The starting design was an 87-residue helical minibinder that had no well-defined position on its target, an HTH LytTR-type domain-containing protein from Bacillota. Nothing here was made or assayed; all structures and binding effects are computed predictions.

Target sequence: MKLTILQDDAIAEDEIIIRTATRHPRLERLIDLIKQYSITLKAYHNNREYYLPIETIYYIESVDGITYLITEKDSLLCRMSLREIEDSVQHTSFCRISKHMIVNTAHLKAVESYANHRLLLVLKNDDKVLVNRNYVEHLKKQIKKL

Starting design: MTLDETEREADRLFRAKDYDGAIRLLVRFVFENDARPFSVFEFFAGGLFDKYGGVSEEQKAELYRRHMAAARREKRRRERRTGIRIR

Modelled complex:
Amino acid sequence: MKLTILQDDAIAEDEIIIRTATRHPRLERLIDLIKQYSITLKAYHNNREYYLPIETIYYIESVDGITYLITEKDSLLCRMSLREIEDSVQHTSFCRISKHMIVNTAHLKAVESYANHRLLLVLKNDDKVLVNRNYVEHLKKQIKKL
Amino acid sequence: MTLDETEREADRLFRAKDYDGAIRLLVRFVFENDARPFSVFEFFAGGLFDKYGGVSEEQKAELYRRHMAAARREKRRRERRTGIRIR
């Protein structure tokens, strides 16, 4: 892969240009990473406000109406609903997998299939998430894009 | 305990309407497998409520809350015993 960096004091907005003959899987992962880098969510932890890059989020869960952003080390409060977050992270590898959870498929380590159209997801931090059959088809489409 | 073994035992406990036993089983699965508590409840119990019936929507919500509370208590117990933080 060739990387060219051009500095131009006259531009108003930074540009990323990807020239390729074929959009192979490793390139798709890089494109998704770039998309995630540019998106942040406002989060709260220990009375501090953070602008959290979504690439650091492993999954998002709603517990008793409260939304949590789960990273490798922390669980941070988010005042957005899952629907609002889903809209904010659309076009990325984030995927709704239940009424209460959105997973970042960029952090999947393994996927195990079980009978009756069920999936077990293993995340890179070894957390395991079980996916109901109602969401399995949608999730499989997202995984195939990786 | 494997996922298949847990499913069979959950089925037995729901058939017997032993919801306390079911909650203990599912919380055990959570910590044995590093699984997320609410995803475990939805996965194993969701279809069993329909299969065996006799549980109102209000009762399902109460059982869910009891499961989550039991998982939180077990998390705190394990943290106290080991000194290791659990997500």

## Design 1: R87L

Leucine replaced the binder's C-terminal Arg87, which had no assignable partners without a settled pose. Swapping in R87L was predicted to leave a weaker binder. The variant could not be placed reliably either, so no contacts explained the drop. The starting design remained the current lead.

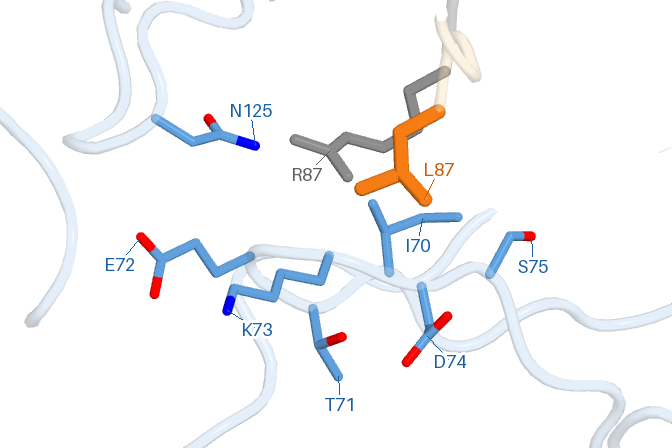
R87L near target Glu72, Asp74 and Asn125, with the old side chain gray, the new one orange and target residues blue. These views use one predicted model apiece and draw its polar contacts as dashes; the text follows the consensus of the predictions, so the two can differ.

## Design 2: F38L

Phe38, in the binder's third helix and also without assignable contacts, became leucine. Of the two designs, the better predicted binder was the variant, by a wide margin. A defined pose appeared, with Leu38 against target Val63 and His100. A smaller, aliphatic side chain probably fitted where the rigid ring could not. This became the current lead.

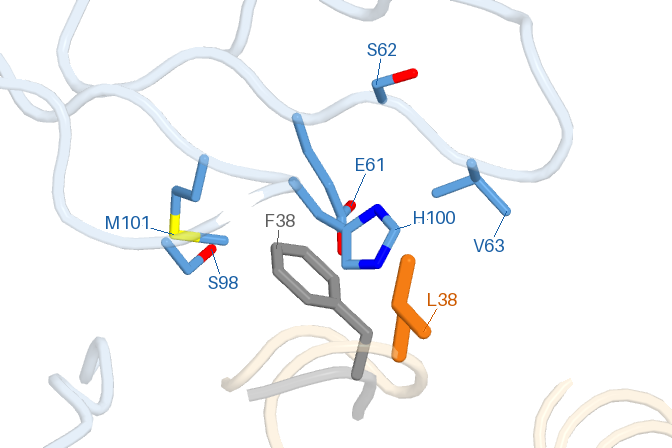
F38L with target Val63, His100 and Met101.

## Design 3: R85K

Arg85, in the binder's tail, formed a salt bridge with target Asp74 and was changed to lysine. The modelled effect on binding was essentially nothing. Lys85 kept no persistent contact, suggesting that the bridge was worth little. Arg85 was retained.

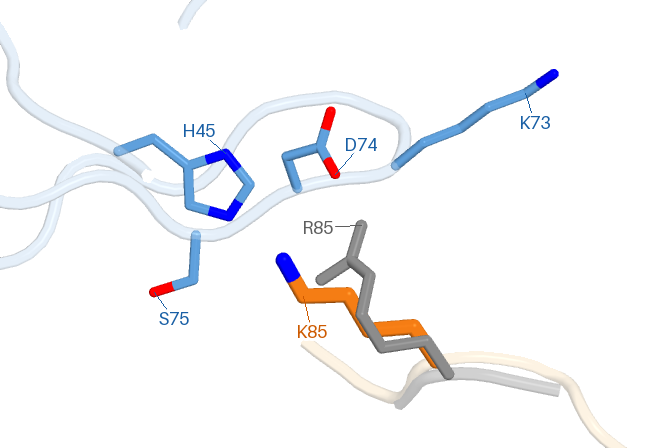
R85K near target Lys73, Asp74 and Ser75.

## Design 4: D34T

Threonine replaced the binder's loop residue Asp34, which lay against target Asp127 despite their like charges. D34T greatly weakened the predicted interaction. The defined pose disappeared, although a possible repulsion had been removed. The contacts did not explain this; perhaps a β-branched residue distorted the loop leading into helix 3.

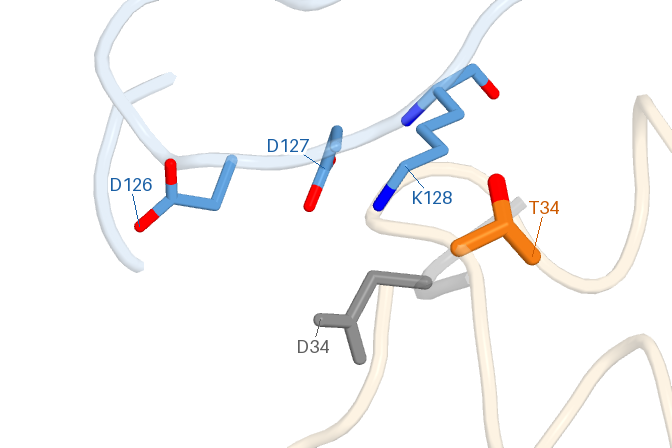
D34T laid onto the earlier design's pose, beside target Asp126, Asp127 and Lys128.

## Design 5: F43L

Phe43, on binder helix 3, rested against target Arg118 and Leu130 and was changed to leucine. Relative to the current lead, F43L was predicted to be highly detrimental to binding. No reliable pose remained. Leucine probably could not cover the surface that the broad aromatic ring had spanned.

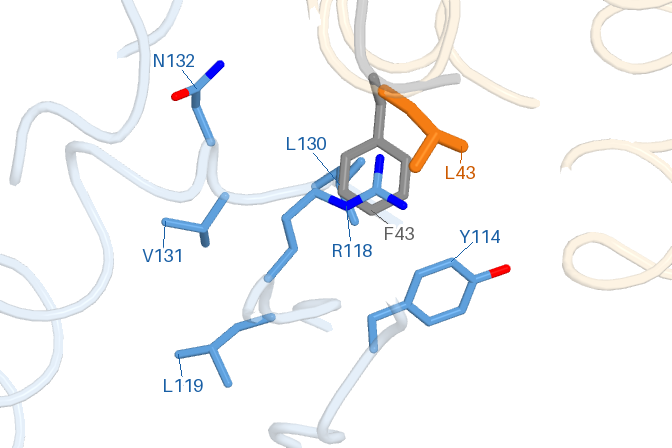
F43L with target Tyr114, Arg118 and Leu130.

## Design 6: A35V

Ala35, in the binder loop before helix 3, only grazed target Lys128 and was replaced by valine. The bottom line on A35V was improved predicted binding. Val35 nestled against target Leu120, Lys128, Val129 and Leu130, its extra methyl groups apparently filling a largely nonpolar patch.

Elsewhere, binder Leu3 moved from target Leu120 to Arg118, and binder Asp4 left target Tyr114 for a salt bridge with that same arginine. Binder Arg36 gained a hydrogen bond to target Tyr59, while binder Asn33 eased away from target Lys128. The current lead became F38L + A35V.

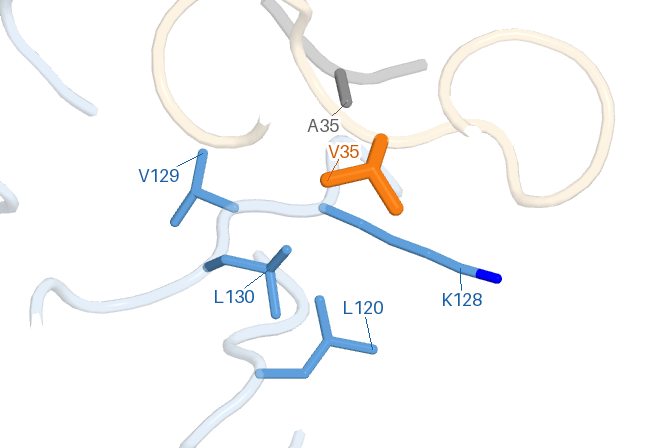
A35V with target Leu120, Lys128, Val129 and Leu130.

## Design 7: E42R

Arginine replaced Glu42 on binder helix 3. The glutamate had hydrogen-bonded to target Ser98 and to both the side chain and backbone of target His100. Swapping in E42R was expected to leave a much weaker binder.

Arg42 still touched His100 but traded those bonds for one to the backbone of target Ser62. Binder Val35, Leu38 and Ser39 lost some packing, though Phe43 gained some. A long cation that only donates hydrogen bonds probably could not serve a site suited to an acceptor.

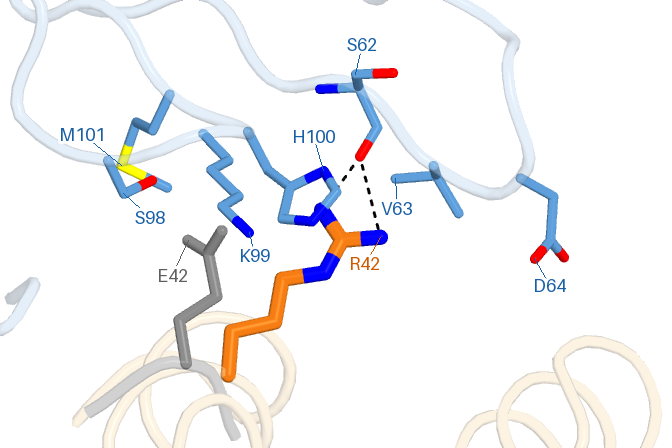
E42R with target Ser62, Ser98, Lys99 and His100.

## Design 8: V35P

Binder Val35, seated on target Leu120 and Lys128 through Leu130, became proline. Between the current lead and this variant, the lead was by far the better predicted binder. The variant had no dependable pose. Proline restricts the backbone and lacks an amide hydrogen, so it may have bent the loop out of its binding shape.

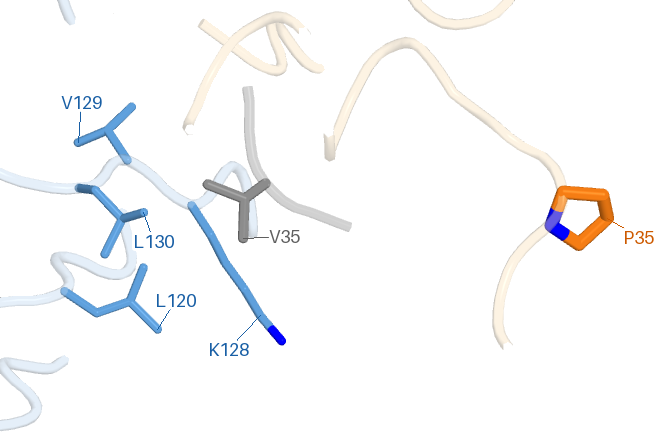
V35P laid onto the earlier design's pose, with target Leu120, Lys128, Val129 and Leu130.

## Design 9: E42N

Binder Glu42, the hydrogen-bonding partner of target Ser98 and His100, became asparagine. What this did to computed binding was reduce it. Asn42 kept the Ser98 bond and made a backbone hydrogen bond to target Asn132, but leaned on His100 without bonding to it. The salt bridge from binder Arg36 to target Glu61 also went. The shorter, neutral amide seemed only a partial stand-in for the carboxylate.

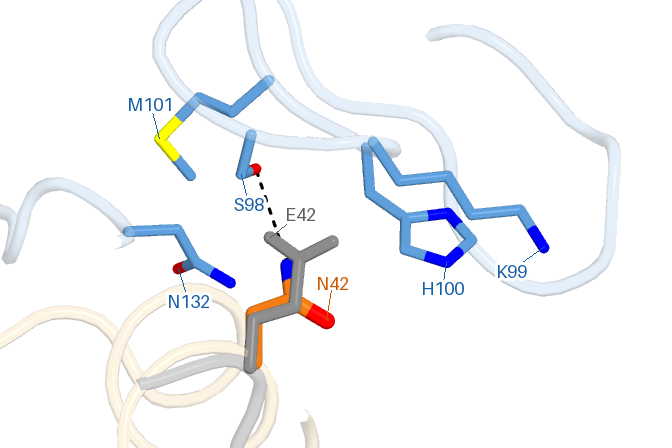
E42N with target Ser98, His100 and Asn132.

## Design 10: S39I

Isoleucine replaced Ser39 on binder helix 3, which touched target Val129 and Leu130 and hydrogen-bonded to the Leu130 backbone. S39I weakened the modelled interaction. Ile39 kept both neighbours and reached target Met101, but the hydrogen bond was gone. Surrounding contacts shifted, with binder Val35 losing target Leu120. The added nonpolar contact apparently did not repay the loss of the hydroxyl.

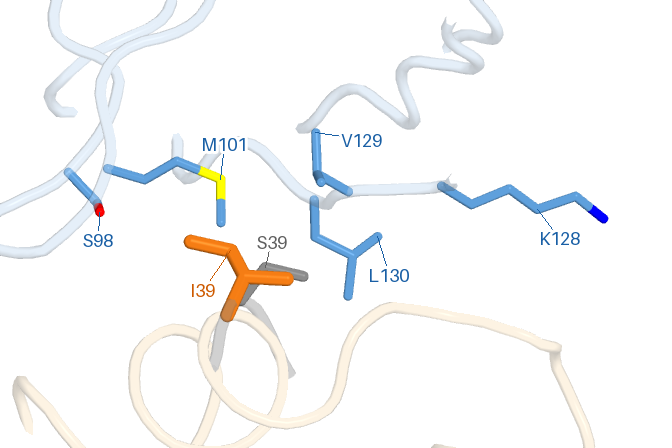
S39I with target Met101, Val129 and Leu130.

## Design 11: S39A

The same binder serine, with its bond to the target Leu130 backbone, was trimmed to alanine. S39A was predicted to be severely detrimental to binding. Ala39 still lay against target Val129 and Leu130, which pointed to the missing hydrogen bond as the cause. Isoleucine may have suffered less because its extra packing partly compensated.

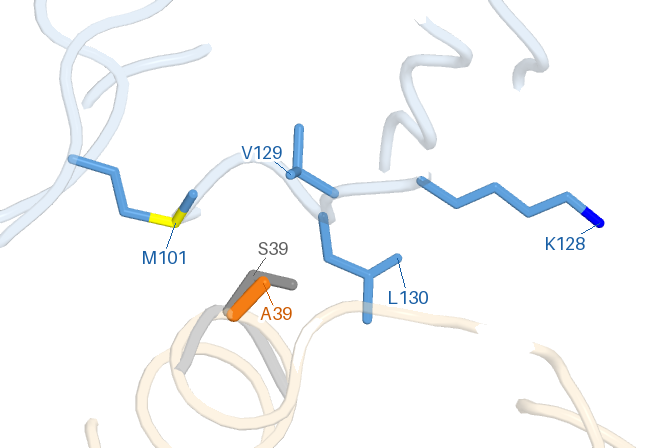
S39A with target Met101, Lys128, Val129 and Leu130.

## Design 12: D34E

Binder Asp34, which in the current lead only brushed target Lys128, was lengthened to glutamate. The upshot was that predicted binding was unaffected. Glu34 made the same glancing contact. Set beside D34T, this suggested that the loop needed an acidic or unbranched residue more than any particular contact. Asp34 stayed.

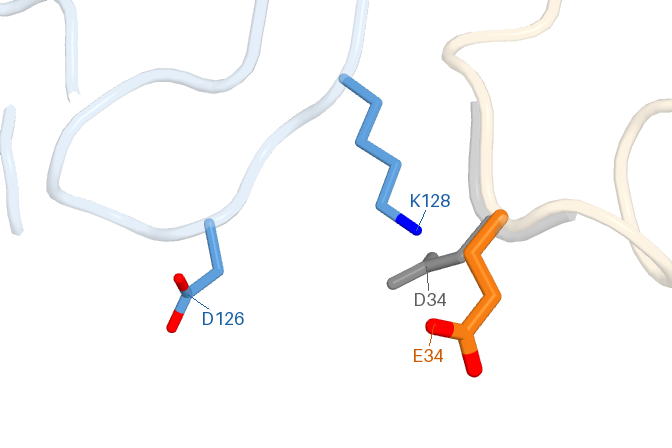
D34E near target Asp126 and Lys128.

## Design 13: Y64R

Tyr64, on binder helix 4, hydrogen-bonded to the backbone of target Ser62 and Asp64 and was changed to arginine. Swapping in Y64R gave a stronger predicted binder.

Arg64 gave up those bonds and lay against target His100. On binder helix 3, Ser39 reached target Met101, while Glu42 gained packing with target Ser98 and a backbone hydrogen bond to target Asn132. Binder Arg36 lost its salt bridge to target Glu61. Removing the ring may have let helix 3 settle more closely. The current lead became F38L + A35V + Y64R.

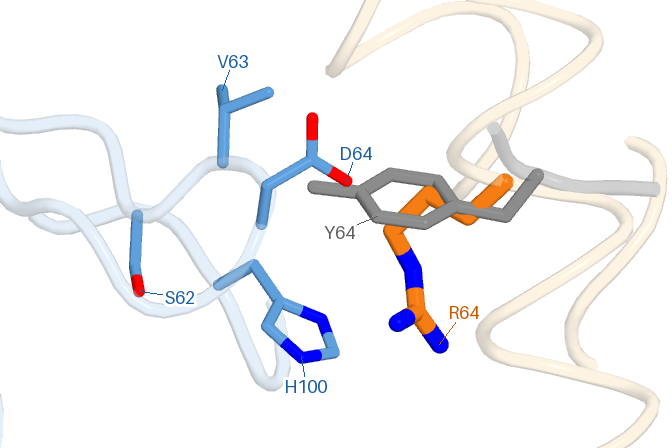
Y64R with target Ser62, Val63, Asp64 and His100.

## Design 14: N33H

Histidine replaced Asn33, which ended binder helix 2 and scarcely reached target Lys128. Neither the variant nor the current lead emerged as the better predicted binder. His33 was just as marginal a contact, consistent with a position on the rim of the interface. The substitution was not kept.

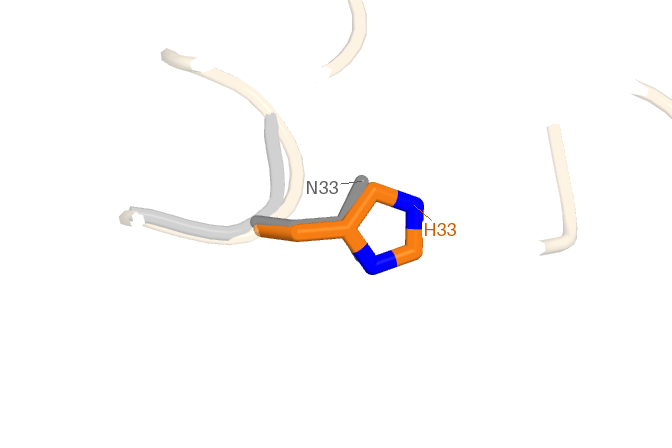
N33H, with no target residue close enough to be drawn.

## Design 15: V40L

Val40, on binder helix 3 and in faint contact with target Leu130, became leucine. The effect on modelled binding was a sharp reduction. Leu40 did pack against Leu130, and binder Asp34 and Phe43 gained contacts. However, binder helix 1 lost ground: Leu3 and Asp4 parted from target Arg118, and Glu7 lost its salt bridge to target Arg133. The longer side chain may have acted as a wedge that tilted the binder.

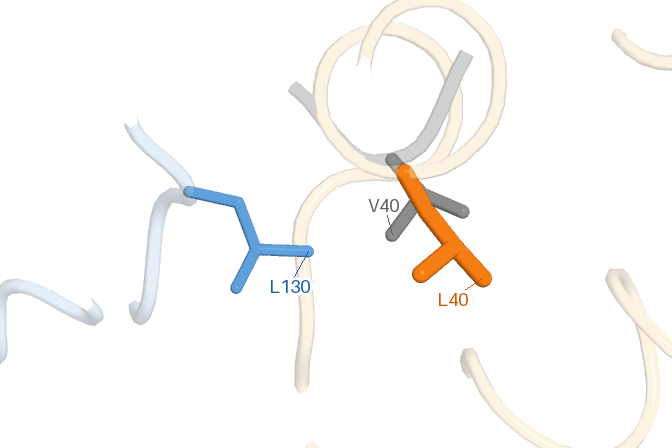
V40L beside target Leu130.

## Design 16: L38H

Binder Leu38, by now surrounded by target Glu61, Val63, His100 and Met101, was changed to histidine. L38H weakened the predicted interaction. His38 kept only Val63 and His100. Binder Phe29 and Ser39 lost packing on target Leu130, although binder Arg36 gained a salt bridge to target Asp127. As with phenylalanine, a flat ring seemed to fit this site less well than leucine.

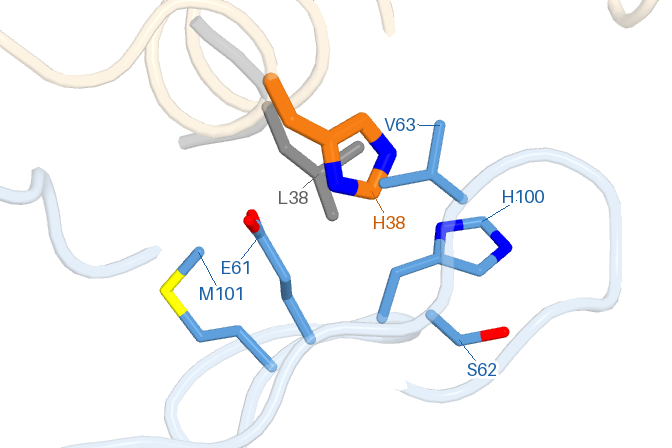
L38H with target Glu61, Val63, His100 and Met101.

## Design 17: N33R

Binder Asn33, still only skimming target Lys128, became arginine. Relative to the current lead, N33R was predicted to be neutral for binding. Arg33 formed a hydrogen bond to target Tyr114, but the cost of ordering a long, flexible side chain may have cancelled its value. Asn33 was retained.

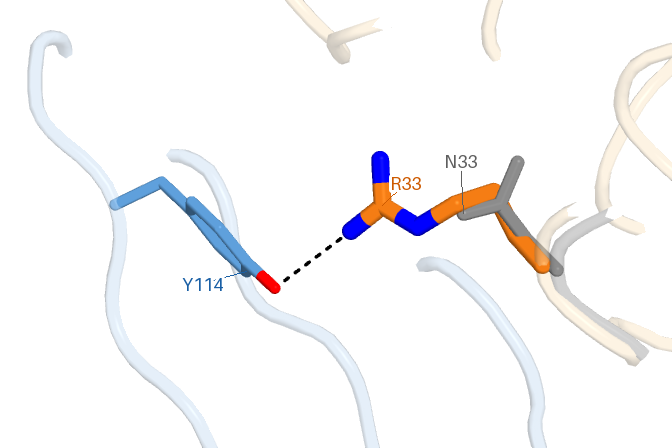
N33R with target Tyr114.

## Design 18: R64N

Binder Arg64, resting on target His100, was shortened to asparagine. The bottom line on R64N was about the same predicted binding. Asn64 hardly reached His100, so the earlier gain at this position probably owed more to removing tyrosine than to adding arginine. The current lead kept Arg64.

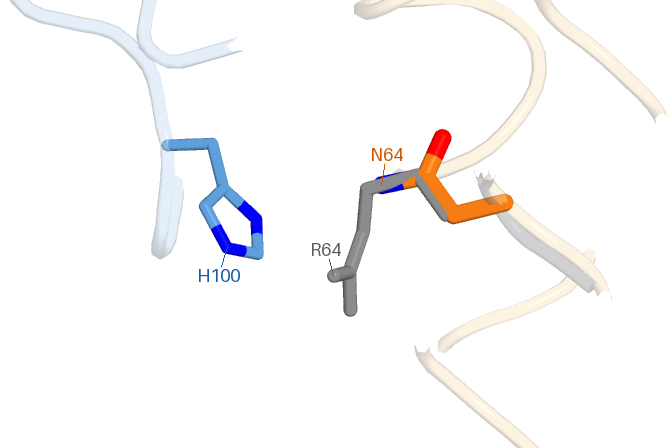
R64N with target His100.

## The resulting design

The best design overall was F38L + A35V + Y64R. It was predicted to bind far better than the start, with a well-defined interface.

Final sequence: MTLDETEREADRLFRAKDYDGAIRLLVRFVFENDVRPLSVFEFFAGGLFDKYGGVSEEQKAELRRRHMAAARREKRRRERRTGIRIR

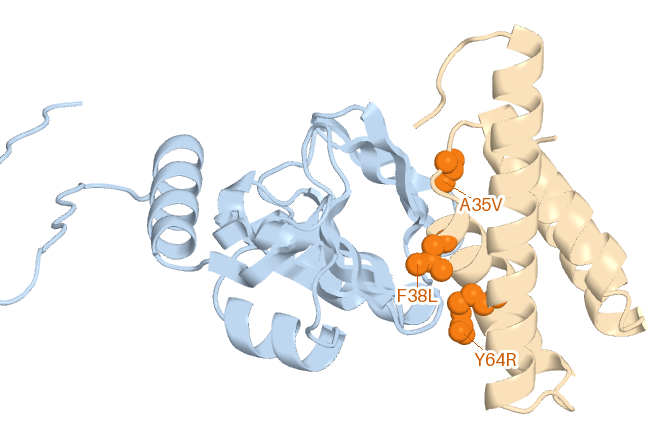
The whole final complex, with the target pale blue, the binder pale orange and the side chains that differ from the start as orange spheres.

## What this target wants

The predictions favored an interface carried by binder helix 3 and the loop before it, set against target Lys128 through Leu130 and the patch around target Val63, Ser98 and His100. Nonpolar positions needed particular shapes. Valine did better than alanine or proline at binder position 35, leucine better than either ring at 38, and phenylalanine better than leucine at 43.

The favored polar residues were just as specific: serine at binder position 39 to bond with the target Leu130 backbone, and glutamate at 42 to bond with target Ser98, His100 and the adjoining backbone. Binder Asp4 and Glu7 added salt bridges to the target's Arg118 and Arg133 patch, though neither was varied directly.

There was more freedom at the edges. Binder position 33 accepted histidine or arginine, 34 either acid, 85 either lysine or arginine, and 64 arginine or asparagine in preference to tyrosine. The predictions argued against threonine at 34, proline at 35, losing the hydroxyl at 39, enlarging Val40 to leucine, reversing or removing the charge at 42 and, in the starting background at least, leucine at 87. New contacts were generally not favored when they came at the expense of the hydrogen bonds made by binder Ser39 and Glu42.